User: The target is 6,7-dimethyl-8-ribityllumazine synthase: MSRKKSSPHLLIVEARFYDDMADALLDGAKTALDEAGATYDIVTVPGALEIPPAISMALDAADEEGIAYDGFVALGMVIRGETYHFEIVSNESSRALMDLAVSESLAIGNGILTVENEEQAWARARRSDKDKGGFAARAALTMIALKKKLGN

The starting minibinder is: DSLLDADNLDDFFEEEILGYYSLDEFEAMSLLQLVILAYRVFALNSDSDDPEEAEEFIRRFLAWYERVRR

Modelled complex:
Amino acid sequence: MSRKKSSPHLLIVEARFYDDMADALLDGAKTALDEAGATYDIVTVPGALEIPPAISMALDAADEEGIAYDGFVALGMVIRGETYHFEIVSNESSRALMDLAVSESLAIGNGILTVENEEQAWARARRSDKDKGGFAARAALTMIALKKKLGN
Amino acid sequence: DSLLDADNLDDFFEEEILGYYSLDEFEAMSLLQLVILAYRVFALNSDSDDPEEAEEFIRRFLAWYERVRR
Repeated sequence: MSRKKSSPHLLIVEARFYDDMADALLDGAKTALDEAGATYDIVTVPGALEIPPAISMALDAADEEGIAYDGFVALGMVIRGETYHFEIVSNESSRALMDLAVSESLAIGNGILTVENEEQAWARARRSDKDKGGFAARAALTMIALKKKLGN
Repeated sequence: DSLLDADNLDDFFEEEILGYYSLDEFEAMSLLQLVILAYRVFALNSDSDDPEEAEEFIRRFLAWYERVRR
């Protein structure tokens, strides 16, 4: 069996509000996908609230002539500040991503992290520590496999 | 720290999952949609990326749903 025929193709959608942490998350996700023999494209958006619409745009493009992705990896970092903005971004992005995944039956690995401070953020972003970018990529691969198992 | 070890997993399903969708909305979902929902709830509430843990969580969710959908 050809390796190319069985390789999943994913879209990484990354929010770059914190460039250095975004680099770490992306490093983790790329490393995990490369190790699995997956291929992927990368799209950058300004913040976590833009991730669900970006996925929706990719689905619309696939309907028209774009690439049909087997799954998605969402990467972002939301760090609690002093205002209510943190809770709005965290809740709205999480709910929108849930609704999209269910309604469109998508394999999405969730790497949008919501943390209380920078120390927690770095512990989760570093591939050498909790590696939540890699975690999200592996979750996407798991869901791609599960969809095939159920739809086969 | 596994969700599968929770003493009140049925209560967890009710509190967490019915917070997202009503029973009427669940009845409209396909099996694939229910599985995707269960997986996302697992992923939001667990640090595990073990596929076997996810599959067992999904099985327990589906069993719970069969019990309550009457």

Where does it sit?

Reply: Mainly across two target helices, one carrying M98, A101 and V102, the other F135, A139, M143 and L146, with charged residues around the edges. The binder's third helix makes most of the contact. Residues numbered up to 70 here are the binder's, and higher numbers are the target's. All structures and outcomes are a model's predictions, presumably reasonable but unmeasured.

User: Binder I36 rests against target A101, V102 and S105, while loop residue D49 touches F135 and forms a salt bridge with R138. So if I introduce I36F+D49W, does binding go down?

Reply: Yes, predicted binding drops, and the variant has no reliable placement. Phenylalanine may crowd a snug site, and tryptophan cannot keep the salt bridge.

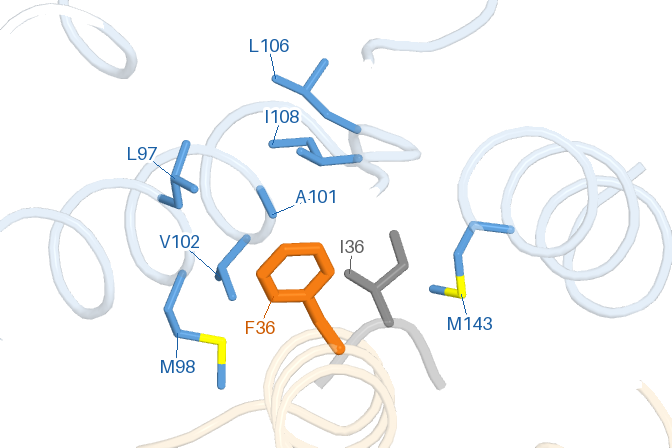
I36F near target A101, V102 and M143, with the old side chain gray, the new one orange and target residues blue. Dashes in these pictures mark polar contacts in a single prediction; the text goes by what most predictions agree on, which may be fewer bonds.

User: In that same loop, S48 only grazes target F135. How does S48T+D49Q alter recognition?

Reply: Predicted recognition worsens, leaving the pose uncertain. Removing the negative charge opposite target R138 is a plausible cause, though S48T could contribute.

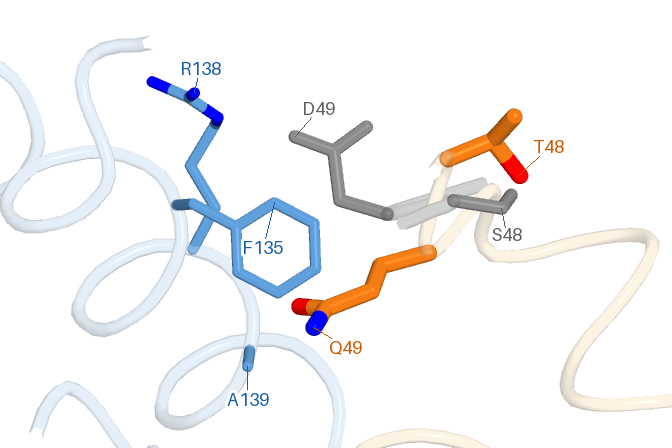
S48T+D49Q laid onto the baseline pose, beside target F135, R138 and A139.

User: Loop residue Y21 hydrogen-bonds to target D99, and L44 in helix 3 brushes S94, M98 and N110. Would Y21M+L44A outcompete the baseline?

Reply: No, it is expected to lose. No clear binding arrangement emerges, perhaps because methionine lacks the hydroxyl that D99 accepts a bond from.

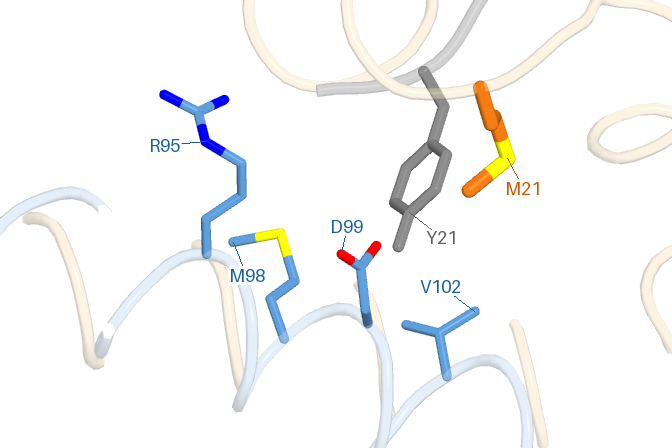
Y21M beside target R95, M98, D99 and V102.

User: Y39 in helix 3 lies against target A139 and M143, and loop residue D47 pairs with K132. True or false: Y39H+D47P binds less tightly than the baseline.

Reply: True, as modelled, and its position is unresolved. Histidine offers less nonpolar surface, while proline removes a charge and constrains the loop. Either could matter.

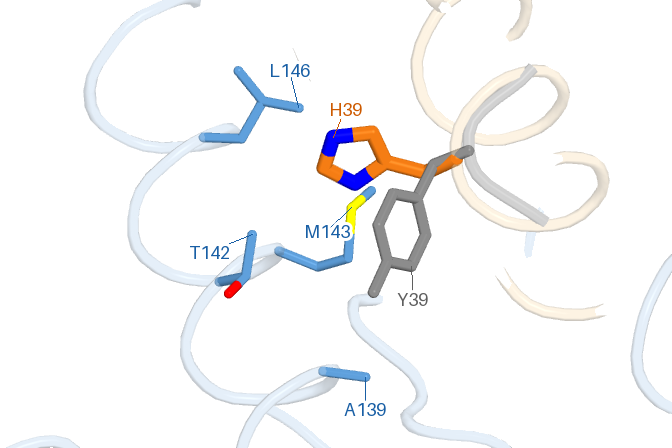
Y39H laid onto the baseline pose, near target A139, T142 and M143.

User: R40 in helix 3 leans on target L97 and M98, and D49 still pairs with R138. Rate R40Q+D49E: helps, hurts, or neutral?

Reply: It helps greatly in the prediction and becomes the baseline. Q40 contacts target M98 and A101 and hydrogen-bonds to the backbone of I108. E49 keeps the F135 contact and salt bridge while adding packing against R138, and Y39 gains T142. Neutral glutamine probably suits this partly nonpolar site better than arginine, but the two mutations' effects cannot be separated.

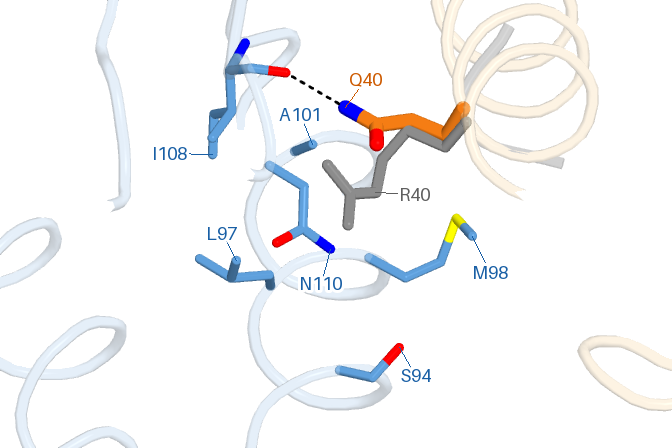
R40Q among target L97, M98, A101 and I108.

User: Loop residue M29 touches target V102, and D47 has its salt bridge to K132. Is M29L+D47E an upgrade or a downgrade?

Reply: A predicted downgrade. L29 hardly reaches V102, and E47 only skims R124, K130, K132 and F135. The binder also loses Y21's bond to D99 and a salt bridge from E55 to target K149. Shape and reach seem to matter even when chemistry is conserved.

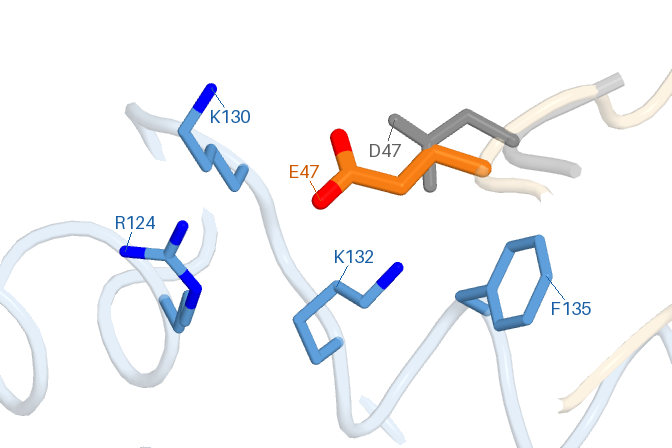
D47E near target R124, K130 and K132.

User: L32 in helix 3 contacts target S105 and K147, and Q40 bonds to the I108 backbone. If I introduce L32P+Q40H, does binding go down?

Reply: Yes, computed binding falls sharply, with no dependable pose. Proline may distort the helix, and histidine may not reproduce glutamine's hydrogen-bond geometry.

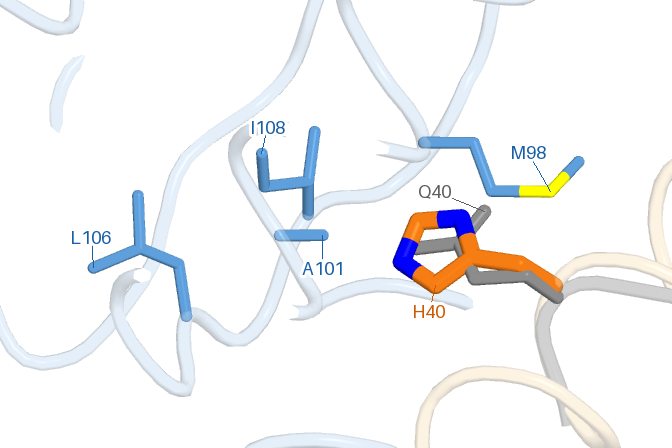
Q40H beside target M98, A101 and I108.

User: Y39 now covers target A139, T142 and M143, while I58 in helix 4 grazes L146. What does Y39V+I58V do to recognition?

Reply: It becomes much worse in the model, which cannot settle on a placement. Both side chains shrink, and losing the aromatic ring seems the likelier problem.

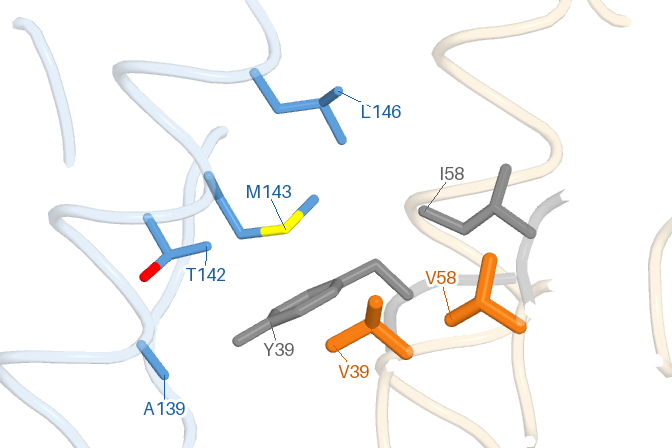
Y39V+I58V opposite target A139, T142, M143 and L146.

User: In helix 3, L31 has no lasting target contact, and V35 meets L146 and L150. Would L31R+V35A outcompete the baseline?

Reply: Yes, it is predicted to, and both mutations carry forward. R31 makes no steady contact and A35 just brushes L150. Binder L32 gains L150, while Y39 loses T142. The helix may settle differently, but these contacts don't clearly explain the gain.

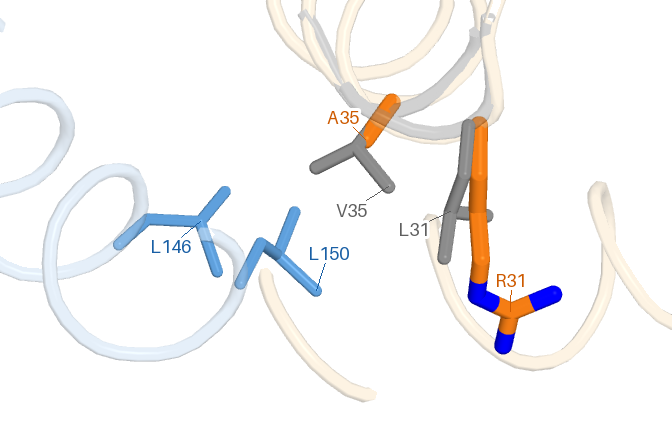
L31R+V35A near target L146 and L150.

User: I36 sits against target A101, V102 and S105, and loop residue S46 skims F135. True or false: I36R+S46D binds less tightly.

Reply: True, predicted binding is far weaker, without a trustworthy pose. As with phenylalanine, a larger residue may not fit at 36, and arginine also brings charge to a mostly nonpolar patch. S46D's share is unknown.

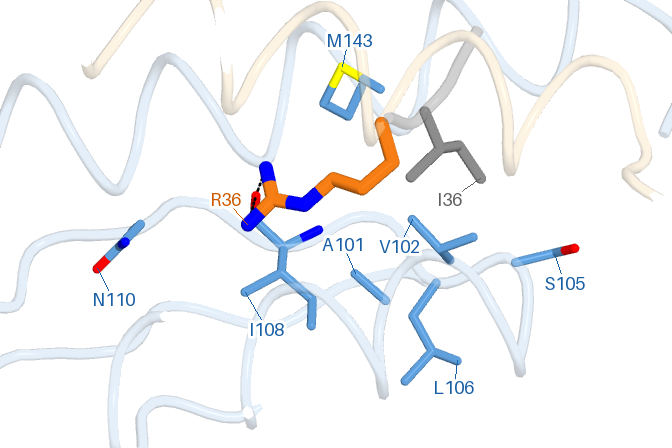
I36R among target A101, V102, S105 and M143.

User: Q33 in helix 3 touches target V102 and bonds to its backbone, while Y39 contacts A139 and M143. Does Q33T+Y39F help, hurt, or do nothing?

Reply: It hurts predicted binding. T33 touches V102 without the hydrogen bond, and binder M29 and I36 both lose V102. F39 keeps its contacts and adds T142, and E49 and E55 gain packing on R138 and L146. Those gains apparently fail to offset the looser fit around V102.

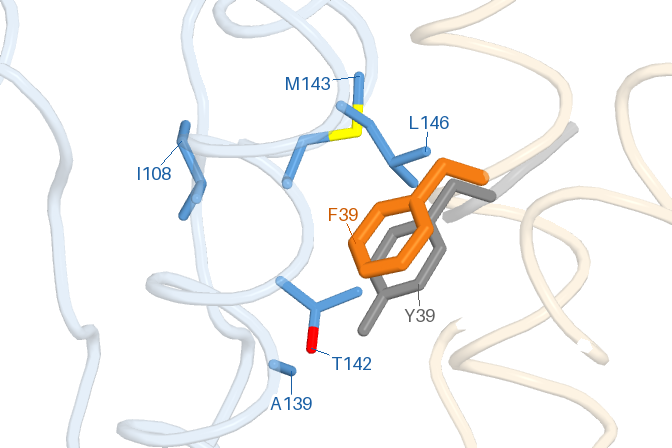
Y39F near target A139, T142 and M143.

User: Loop residue D5 has no steady target contact, and Y21 bonds to D99. Is D5A+Y21F an upgrade or a downgrade?

Reply: A downgrade, as computed. F21 rests on V102 instead of bonding to D99, although Y39 gains a bond to the A139 backbone. This again suggests that Y21's hydroxyl matters.

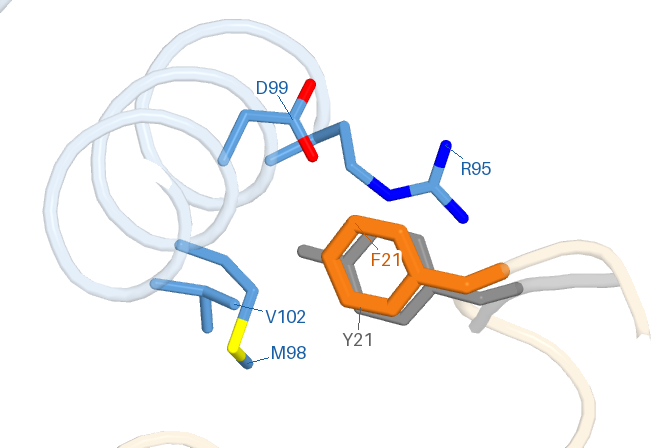
Y21F beside target D99 and V102.

User: Y20 in helix 1 lies against target R95 and M98, with its own backbone bonded to R95. L32 contacts K147 and L150. So with Y20F+L32I, does binding go down?

Reply: Yes, it is predicted to drop. I32 keeps both contacts, but F20 retains only M98. Tyrosine may help position this stretch of binder against R95.

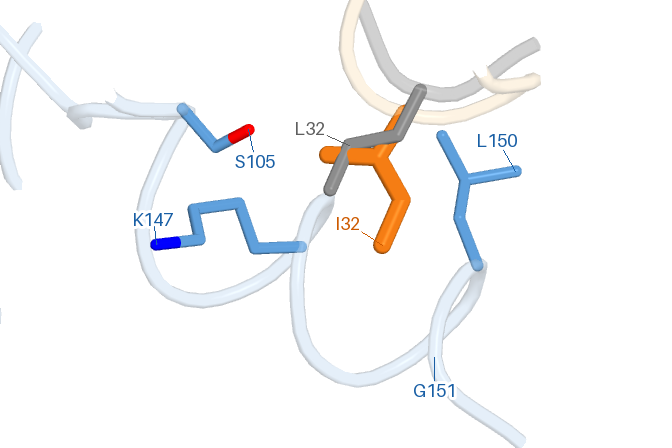
L32I near target S105, K147 and L150.

User: Y39 rests on target A139 and M143, and P51 in helix 4 just reaches T142. How does Y39P+P51T alter recognition?

Reply: Modelled recognition deteriorates badly, and no convincing complex forms. Proline at 39 removes the ring and probably disrupts the main binding helix, though P51T is not tested separately.

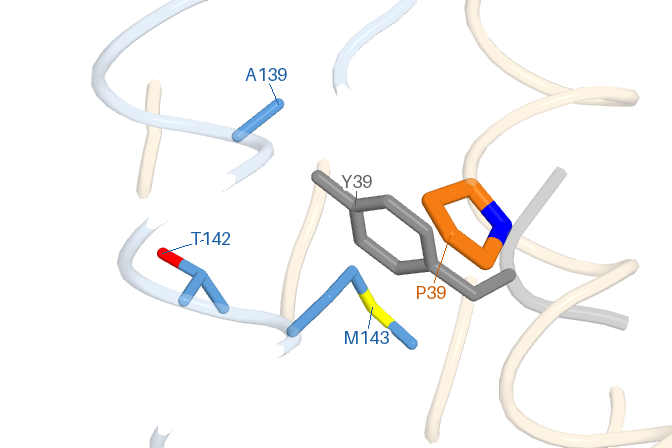
Y39P opposite target A139, T142 and M143.

User: Y21 bonds to target D99, and D47 pairs with K132. Would Y21L+D47L outcompete the baseline?

Reply: No, it is expected to lose by a wide margin, and its placement is unclear. Leucine can make neither polar interaction, which fits the other losses at these positions.

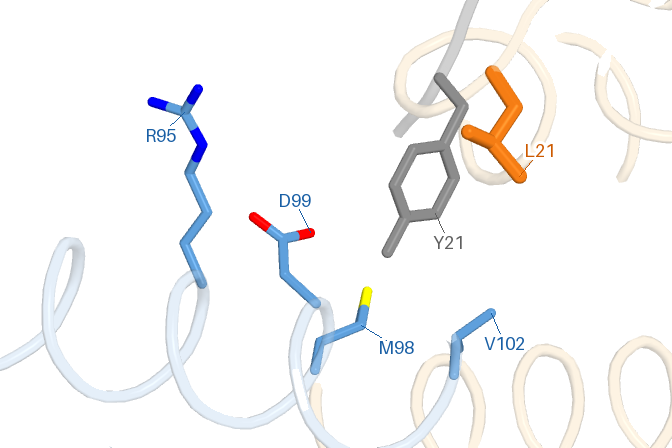
Y21L near target M98, D99 and V102.

User: L37 in helix 3 sits on target M98 and V102, and P51 grazes T142. True or false: L37Y+P51G binds less tightly.

Reply: True, much less tightly in the prediction. Both new residues keep the same neighbours, and E49 even gains packing on R138, so the contacts don't explain it. Tyrosine's bulk or glycine's flexibility might be responsible.

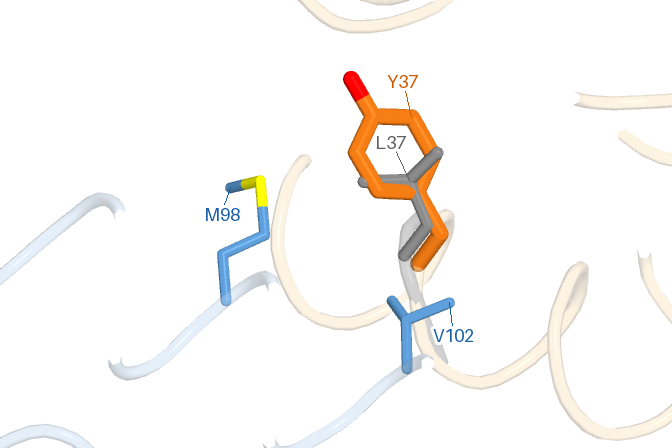
L37Y against target M98 and V102.

User: Y20 engages target R95 and M98, while L44 lightly touches S94, M98 and N110. How would you rate Y20M+L44Y?

Reply: It hurts in the model. M20 keeps M98 but loses R95, just as F20 does, and Y44 only brushes S94. Losing R95 is a plausible common cause.

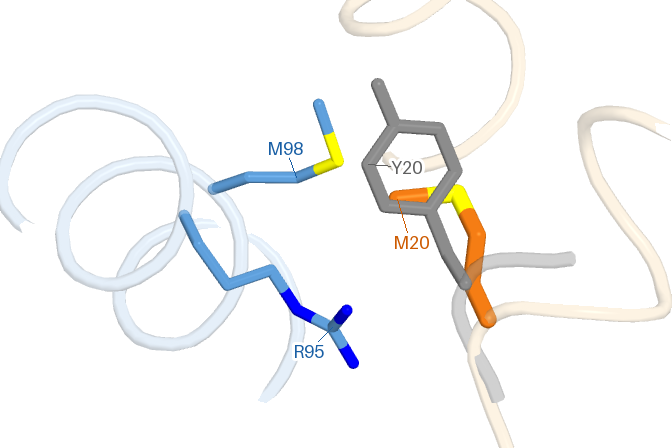
Y20M beside target R95 and M98.

User: Loop residue D50 has no stable target contact, and P51 barely reaches T142. Is D50S+P51I an upgrade or a downgrade?

Reply: A large predicted upgrade, and the new baseline. I51 nestles against target F135, R138, A139 and T142, while S50 grazes F135. Binder Y39 adds contact with G109 and N110 and bonds to the N110 backbone. Isoleucine probably covers surface that proline leaves open, though D50S may also contribute.

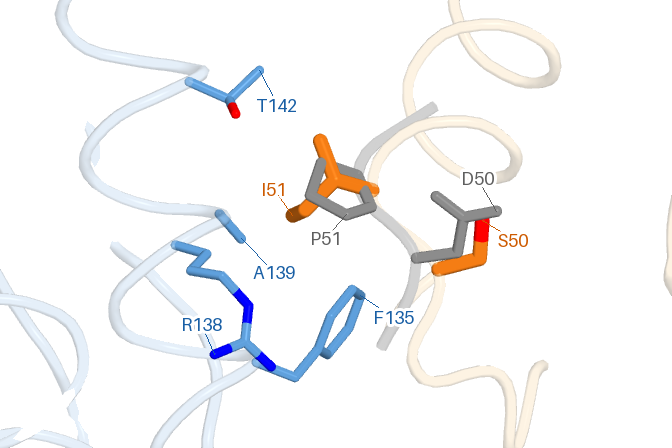
D50S+P51I near target F135, R138, A139 and T142, with the previous binder laid onto the new pose.

User: Which design comes out best overall?

Reply: The one carrying L31R+V35A+R40Q+D49E+D50S+P51I. It is predicted to be far better than the start and has a confidently modelled interface. Its sequence is: DSLLDADNLDDFFEEEILGYYSLDEFEAMSRLQLAILAYQVFALNSDSESIEEAEEFIRRFLAWYERVRR

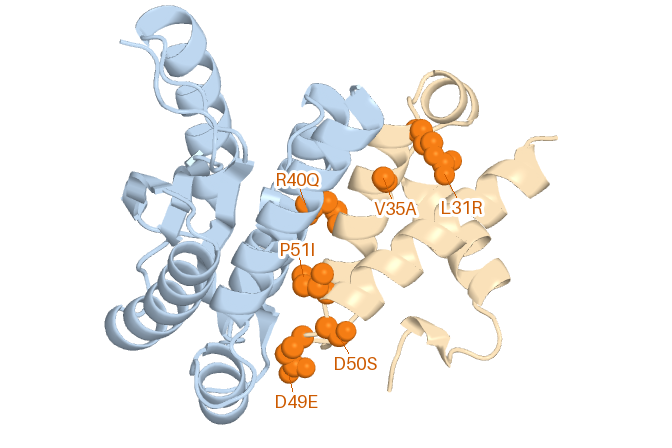
The whole final complex, with the target pale blue, the binder pale orange and side chains that differ from the start as orange spheres.

User: What does this target want from a binder?

Reply: The predictions favor a nonpolar core with well-placed polar groups, though paired mutations make each position's role an inference. Medium aliphatic side chains suit binder 36 and 37, around target M98, A101 and V102. Leucine suits 32, by K147 and L150, and isoleucine suits 51, by F135 and A139. Alanine at 35 is accepted alongside arginine at 31, which touches L150 in the final model.

For hydrogen bonds, they favor binder Q33, Q40 and Y39, which reach the target backbone at V102, I108 and N110 respectively, plus Y20 against R95 and Y21 against D99. The loop does best with acidic D47 and E49 facing the target's basic patch. Their partners shift: in the final model, D47 pairs with R124 and K130, and E49 with K130.

The predictions argue against proline in helix 3, bulkier residues at 36 or 37, uncharged residues at 47 or 49, and replacing the interface tyrosines, even with phenylalanine.